Interviewer: Which surface does the binder cover? The target is a bacterial protein containing a PadR transcription regulator N-terminal domain, and the binder is a nanobody, numbered sequentially along its chain.

Target: MTLALRGPFEATLLATVAALGDGASGLDVRRVIAERTGRSYAVGGIYTGLQRLETKGFVVARTDEPRAIRGGRTRRLFSITAIGVRALDDFRHRATLSWSLPSSLTPDPA

Starting nanobody: EVQLVESGGGLVQPGGSLTLSCAASGFTFSKALMAWYRQAPGKKRELVAGIYSRGTTIYDDSVKGRFTISRDNAKNSVYLQMNSLRAEDTAVYYCARPDLGGPFGFGWVWGQGTLVTVSS

This is the structural model for those sequences.
Amino acid sequence: MTLALRGPFEATLLATVAALGDGASGLDVRRVIAERTGRSYAVGGIYTGLQRLETKGFVVARTDEPRAIRGGRTRRLFSITAIGVRALDDFRHRATLSWSLPSSLTPDPA
Amino acid sequence: EVQLVESGGGLVQPGGSLTLSCAASGFTFSKALMAWYRQAPGKKRELVAGIYSRGTTIYDDSVKGRFTISRDNAKNSVYLQMNSLRAEDTAVYYCARPDLGGPFGFGWVWGQGTLVTVSS
Repeated sequence: MTLALRGPFEATLLATVAALGDGASGLDVRRVIAERTGRSYAVGGIYTGLQRLETKGFVVARTDEPRAIRGGRTRRLFSITAIGVRALDDFRHRATLSWSLPSSLTPDPA
Repeated sequence: EVQLVESGGGLVQPGGSLTLSCAASGFTFSKALMAWYRQAPGKKRELVAGIYSRGTTIYDDSVKGRFTISRDNAKNSVYLQMNSLRAEDTAVYYCARPDLGGPFGFGWVWGQGTLVTVSS
């Protein structure tokens, strides 16, 4: 039931998690999105989006350290799943078919 | 510039084995998720396997138990060991990593592909 990305923001989050590799923090995701798109999102919006992706099974999360949390801060690290990779592929395929947009120098998407 | 160069494809009999290699350059390989995709004639390019920087792997259900992805960060290389090959594994195999280019801030960087043909 949770097999689709809601739209470009969820796709951007998920692609950024994938590009950062195993263990992307929400702050790292926010920083990379800002660097590459010029758009800065609120930290809360980033985490809300990542939590939605986790609920859909597109990412998994782990705690950075086992230590007790002080000040209410926890650093969660996110990694893309196989289901998440397929969701990105699906979204990109549909976006490519619907929009004749310039893409990176990558070969044809699936 | 990011480059991914696949090798190791060829003709192999059903039940046989083959090892694909991908040499990567132009990015911090040791931190990147790496993947193998394949494209059979008339089909879309689809995920086969992926491997995280820390060695955790993901596999498409169709290849679990038969294919093994691995990486060598010292050589900037990723490998796909393919065992118990079947005719339906015939495809061009692509090494890939995610890229933030393209529409909606995402895309994939692909190699040129290496052809694997499984035939009697």

Designer: It covers a largely helical surface, where the target's nonpolar A15, A18, A19, A82, V85 and L88 lie among charged residues. All structures and binding outcomes here are computed, not measured. The nanobody's framework Y37 and CDR3 W108 hydrogen-bond to target D89, and its K44 forms a salt bridge with target D90.

Interviewer: Each trial makes a replacement in the incumbent, the best nanobody so far. Would F106Q disrupt binding?

Designer: No, predicted binding looks undisturbed. In CDR3, F106 rests against target A15 and L88. Glutamine keeps L88 and adds target R92, including a hydrogen bond from its own backbone. That may offset the loss of A15 and of the contact between binder F104 and target A95. The incumbent stays.

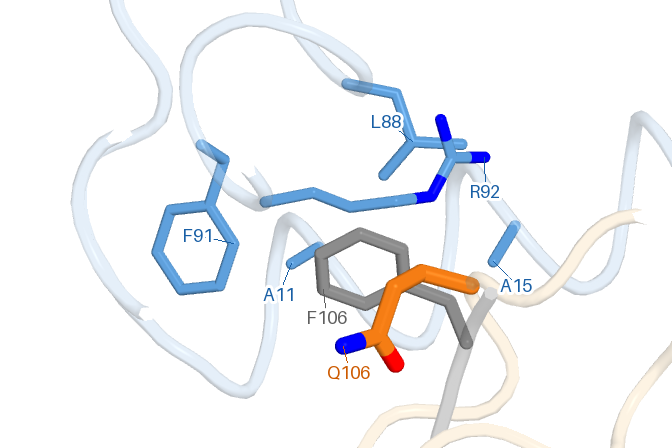
F106Q near target A15, L88 and R92, with the old side chain gray, the new one orange and target residues blue. Only one of the repeated predictions is pictured each time, with dashes for its possible hydrogen bonds; only those that persist from model to model count as bonds in the text.

Interviewer: Pick the word for binding with I58A: stronger or weaker?

Designer: Weaker, by prediction. I58 in CDR2 leans on target A82, and with alanine no reliable pose emerges. A methyl group is probably too short to maintain that nonpolar contact.

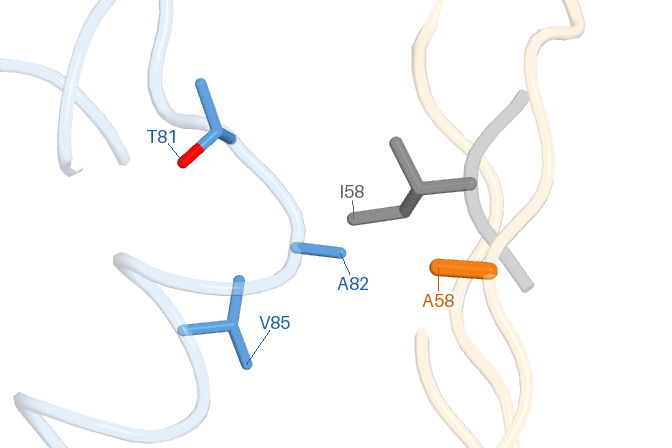
I58A near target T81, A82 and V85.

Interviewer: True or false: F106E would cost some binding.

Designer: True, a loss is predicted. The variant cannot be placed with confidence, so its contacts are unknown. Since the similarly sized glutamine is tolerated, the likely problem is a negative charge beside the target's nonpolar A15 and L88.

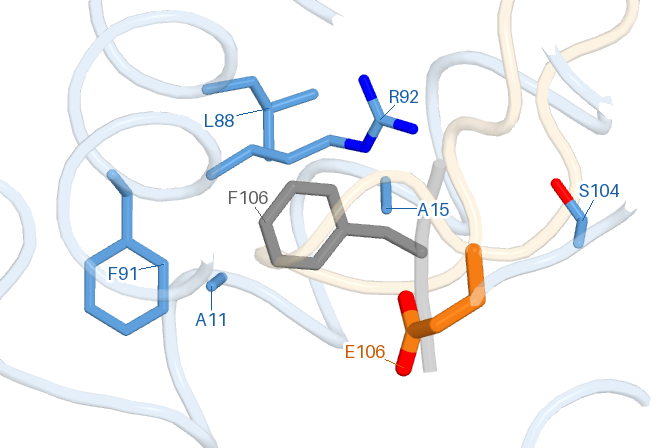
F106E laid onto the earlier design's pose, near target A15, L88 and R92.

Interviewer: Is F106S worse at binding than the incumbent?

Designer: No, they're comparable in the predictions. Serine loses target A15 but still meets L88. A large ring appears dispensable here, though removing it gains nothing, so F106 stays.

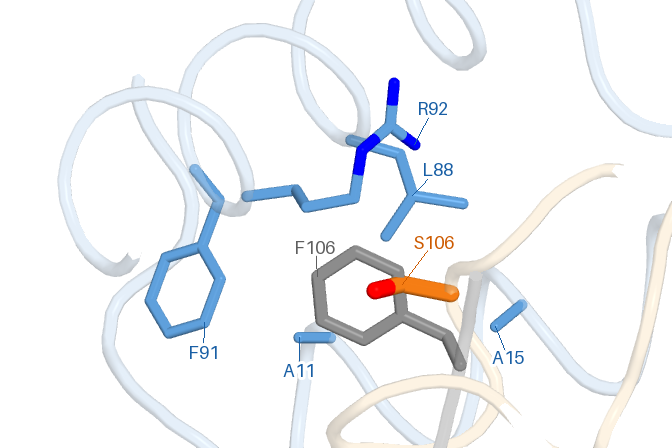
F106S near target A15, L88 and R92.

Interviewer: How does Y52T change affinity?

Designer: It probably leaves it unchanged, as modelled. Y52 in CDR2 touches target D22, S79 and I80 and hydrogen-bonds to the I80 backbone. Threonine meets target T81 instead, and the pose shifts. Binder K31 gains a backbone hydrogen bond with target D22, and binder L33 takes over from L47 against target V85, which may compensate. Y52 is retained.

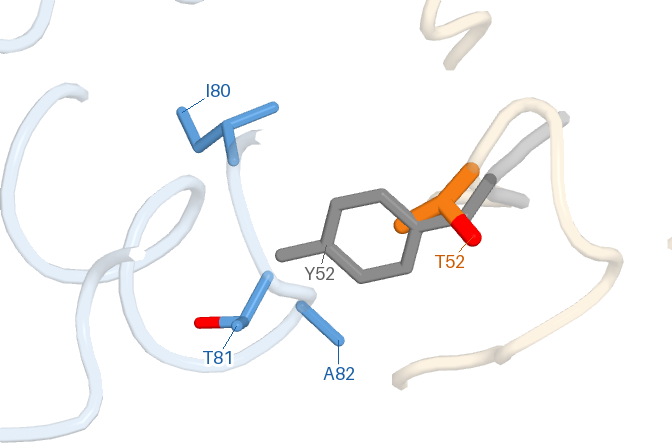
Y52T near target I80, T81 and A82, with the old binder laid onto the new pose.

Interviewer: Would G101F bind better or worse than the incumbent?

Designer: Neither; it is predicted to be about the same. This CDR3 glycine only grazes target R36. Phenylalanine lies against it, but binder L100 loses that same arginine and binder F104 loses target A95, which looks like an even trade.

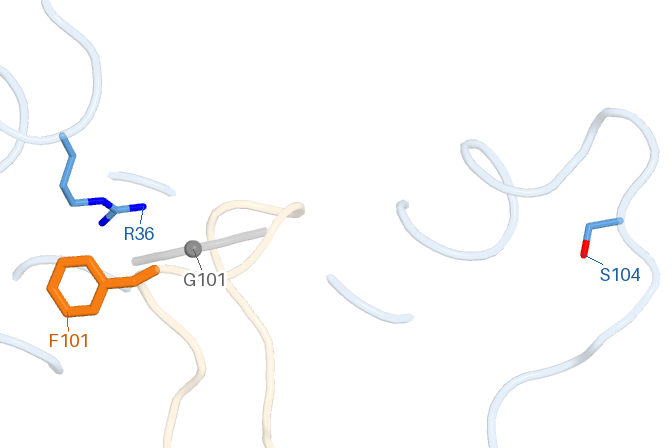
G101F near target R36 and S104.

Interviewer: Would K31R disrupt binding?

Designer: No, modelled binding looks undisturbed. K31 in CDR1 just brushes target G21, and arginine finds no lasting partner. Keeping the charge at such a peripheral position probably changes little.

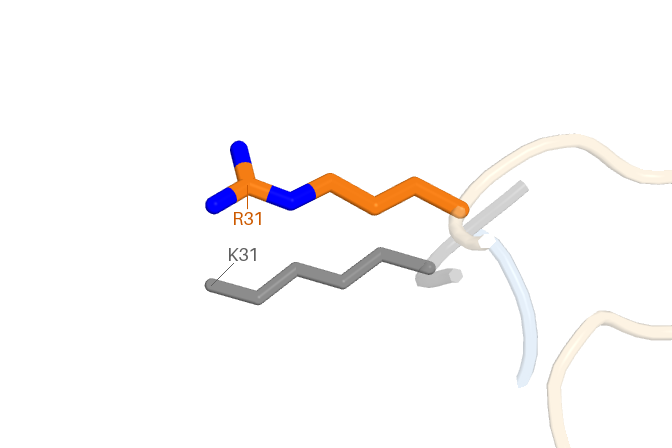
K31R, with no target residue close enough to be drawn.

Interviewer: Stronger or weaker with P98D?

Designer: Weaker, the prediction says. P98 in CDR3 sits against target A18, while the aspartate variant has no dependable pose. A carboxylate is costly to remove from water, and an alanine side chain offers nothing in return, which may explain the loss.

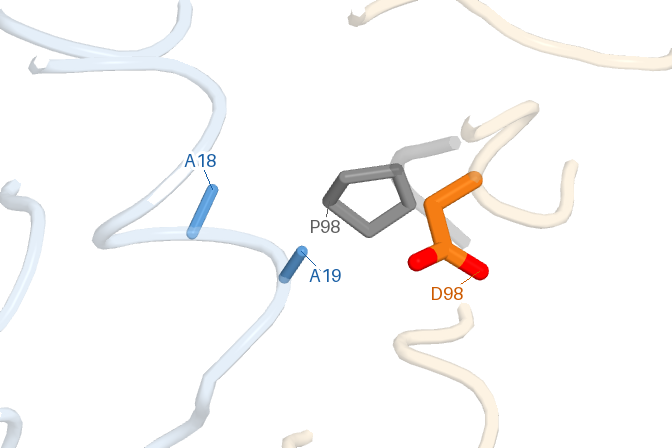
P98D near target A18 and A19.

Interviewer: True or false: G102P would cost some binding.

Designer: False; predicted binding is retained. G102 in CDR3 has no consistent target contact. Proline only skims target R36, while binder F104 loses target A95. The loop seems to accept a stiffer residue without benefit, so the starting design remains the incumbent.

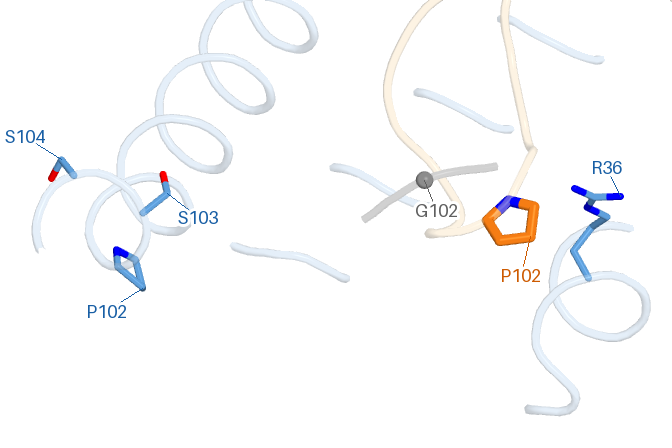
G102P near target R36, P102, S103 and S104.

Interviewer: Is G55R worse at binding than the incumbent?

Designer: No, it's predicted to be better, and it becomes the incumbent. Neither residue at this CDR2 position holds a contact with the target, so the effect is probably indirect. Binder T56 gains a hydrogen bond to target D22, binder I58 reaches target T81, and binder R54 no longer sits near the like charge of target R62. These changes may outweigh the loosening of binder P98 and L100 from target A18 and A15.

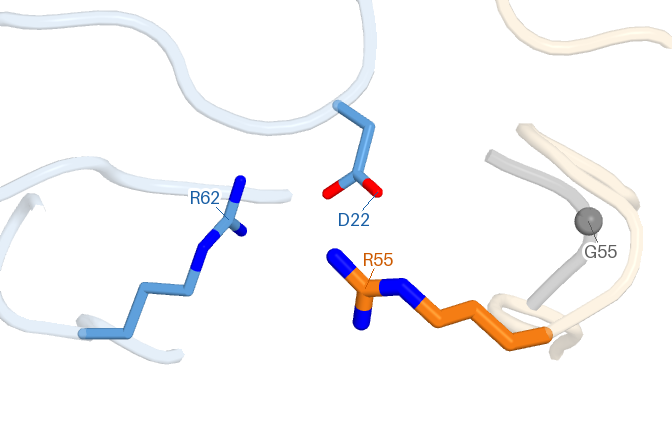
G55R near target D22 and R62.

Interviewer: With G55R in place, how does P98F change affinity?

Designer: It probably raises it, and the predicted gain is large. Proline now hardly reaches target A18 and A19, whereas phenylalanine fits against both, plus A15 and L88. Small alanine side chains plausibly leave a nonpolar hollow that the ring fills. Binder Y52 also gains a hydrogen bond to the target's A18 backbone, while binder L100 and F104 pick up target A15 and R92, respectively. G55R/P98F is carried forward.

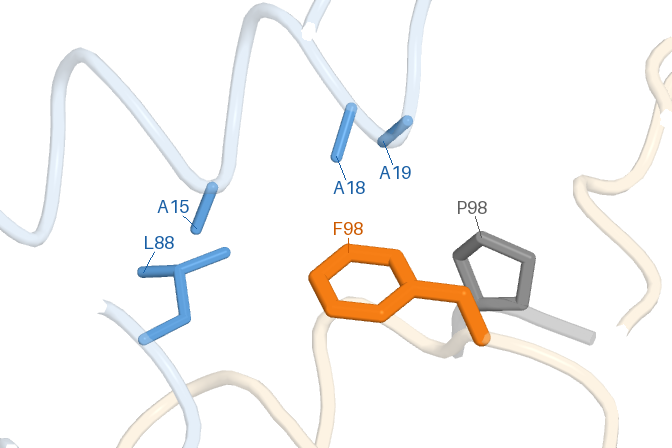
P98F near target A15, A18, A19 and L88.

Interviewer: Would L100Q bind better or worse than that incumbent?

Designer: About the same, as computed. L100 in CDR3 contacts target A15, A19 and R36, and its backbone hydrogen-bonds to R36. Glutamine gives up A15 and that bond, but binder S53 gains a hydrogen bond to target D22, perhaps balancing the loss. Leucine stays.

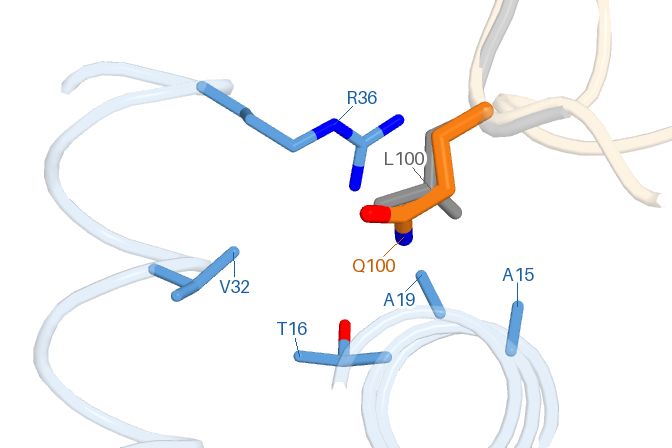
L100Q near target A15, A19 and R36.

Interviewer: Would F98M disrupt binding?

Designer: Yes, predicted binding suffers. Of the ring's target partners, A15, A18, A19 and L88, methionine keeps only A18, and binder F104 loses target R92. Being nonpolar seems insufficient here, as a flexible chain covers less of the patch than a broad ring.

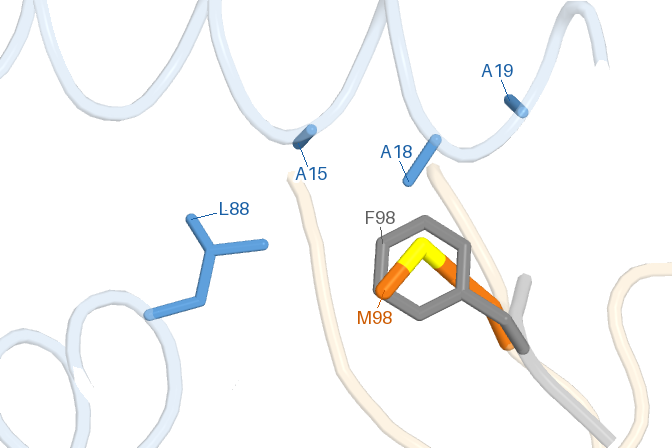
F98M near target A15, A18, A19 and L88.

Interviewer: Pick the word for Y52I: stronger or weaker?

Designer: Neither; the predictions are about equal. Isoleucine keeps target G21 and D22 but loses I80 and A18, including the hydrogen bond to the latter's backbone. Neighbouring binder S53 gains a hydrogen bond to target D22, which may make up the difference. The incumbent stands.

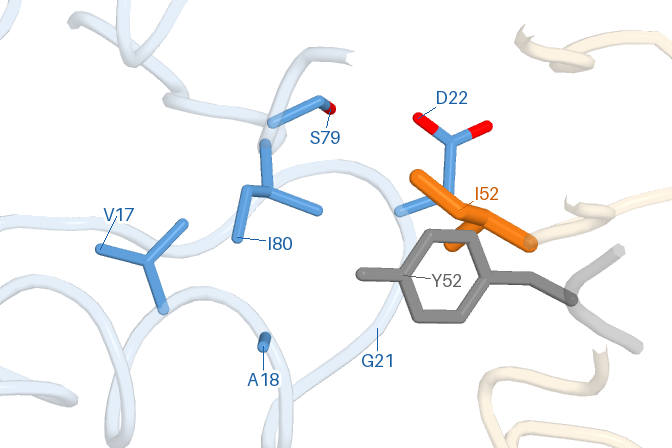
Y52I near target A18, G21, D22 and I80.

Interviewer: True or false: F106Y would cost some binding.

Designer: False; it is predicted to gain binding. Tyrosine preserves the ring's contacts with target A15, L88 and R92, along with the backbone hydrogen bond to R92. It adds a hydrogen bond to the target's L88 backbone, and binder F104 gains target F91. The hydroxyl probably helps by finding a polar partner without sacrificing packing. This replacement joins the incumbent.

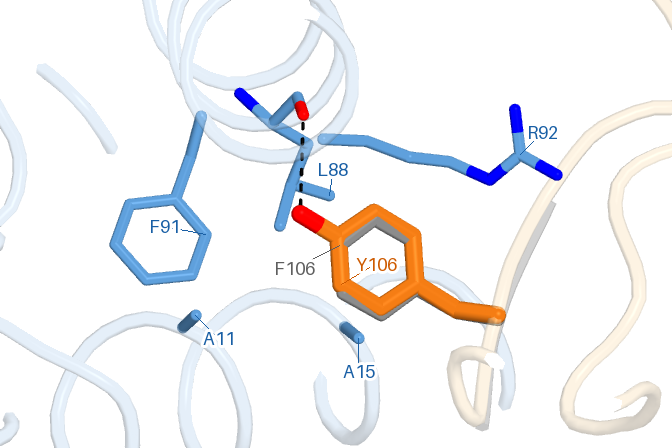
F106Y near target A15, L88, F91 and R92.

Interviewer: Is F98L worse at binding than this incumbent?

Designer: Yes, worse in the predictions. Like methionine, leucine holds target A18 but loses A15, A19 and L88. Its shorter, branched side chain apparently cannot span the patch, so phenylalanine stays.

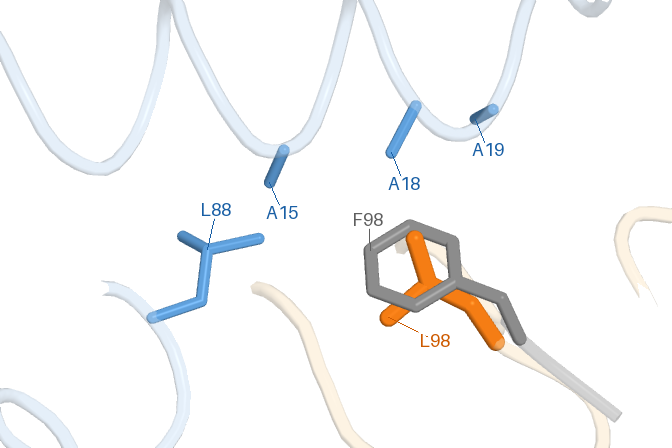
F98L near target A15, A18, A19 and L88.

Interviewer: How does L100F change affinity?

Designer: It is expected to leave it about unchanged. Phenylalanine keeps target A15, A19 and R36 and adds T16 and V32, but the backbone hydrogen bond to R36 disappears. The wider contact may merely repay that loss, and leucine is kept.

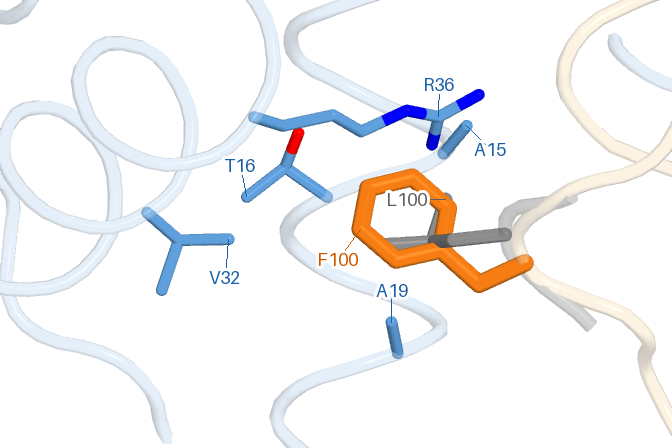
L100F near target A15, T16, A19, V32 and R36.

Interviewer: Which design is best overall?

Designer: G55R/P98F/F106Y, which has a confidently modelled interface and is predicted to bind far better than the start.

Final nanobody: EVQLVESGGGLVQPGGSLTLSCAASGFTFSKALMAWYRQAPGKKRELVAGIYSRRTTIYDDSVKGRFTISRDNAKNSVYLQMNSLRAEDTAVYYCARFDLGGPFGYGWVWGQGTLVTVSS

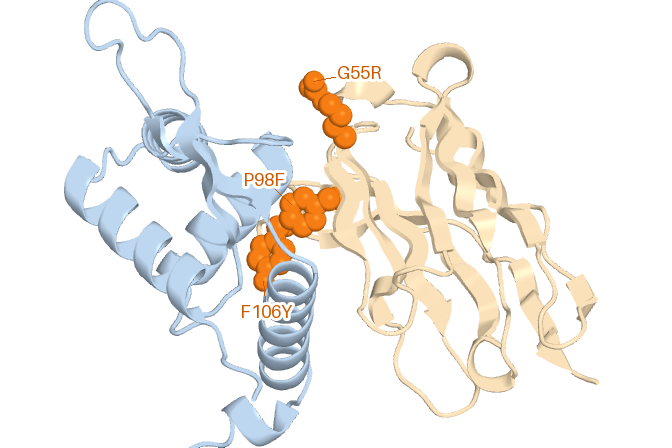
The whole final complex, with the target pale blue, the binder pale orange and the G55R/P98F/F106Y side chains as orange spheres.

Interviewer: What does this target want from a binder?

Designer: Above all, the predictions favor phenylalanine at binder position 98, spanning target A15, A18, A19 and L88. At 106 they favor tyrosine, which combines packing with a hydrogen bond to the target's backbone. They also favor isoleucine at 58 against target A82, and arginine at 55, apparently for its effect on neighbouring residues. Binder Y37, K44 and W108 pair with the target's acidic D89 and D90 in both the starting and final designs, though no trial tests them.

Binder positions 31, 52, 100, 101 and 102 tolerate the replacements tried without a predicted gain. The predictions argue against acidic side chains at 98 or 106, trimming 58 to alanine, and exchanging the ring at 98 for methionine or leucine.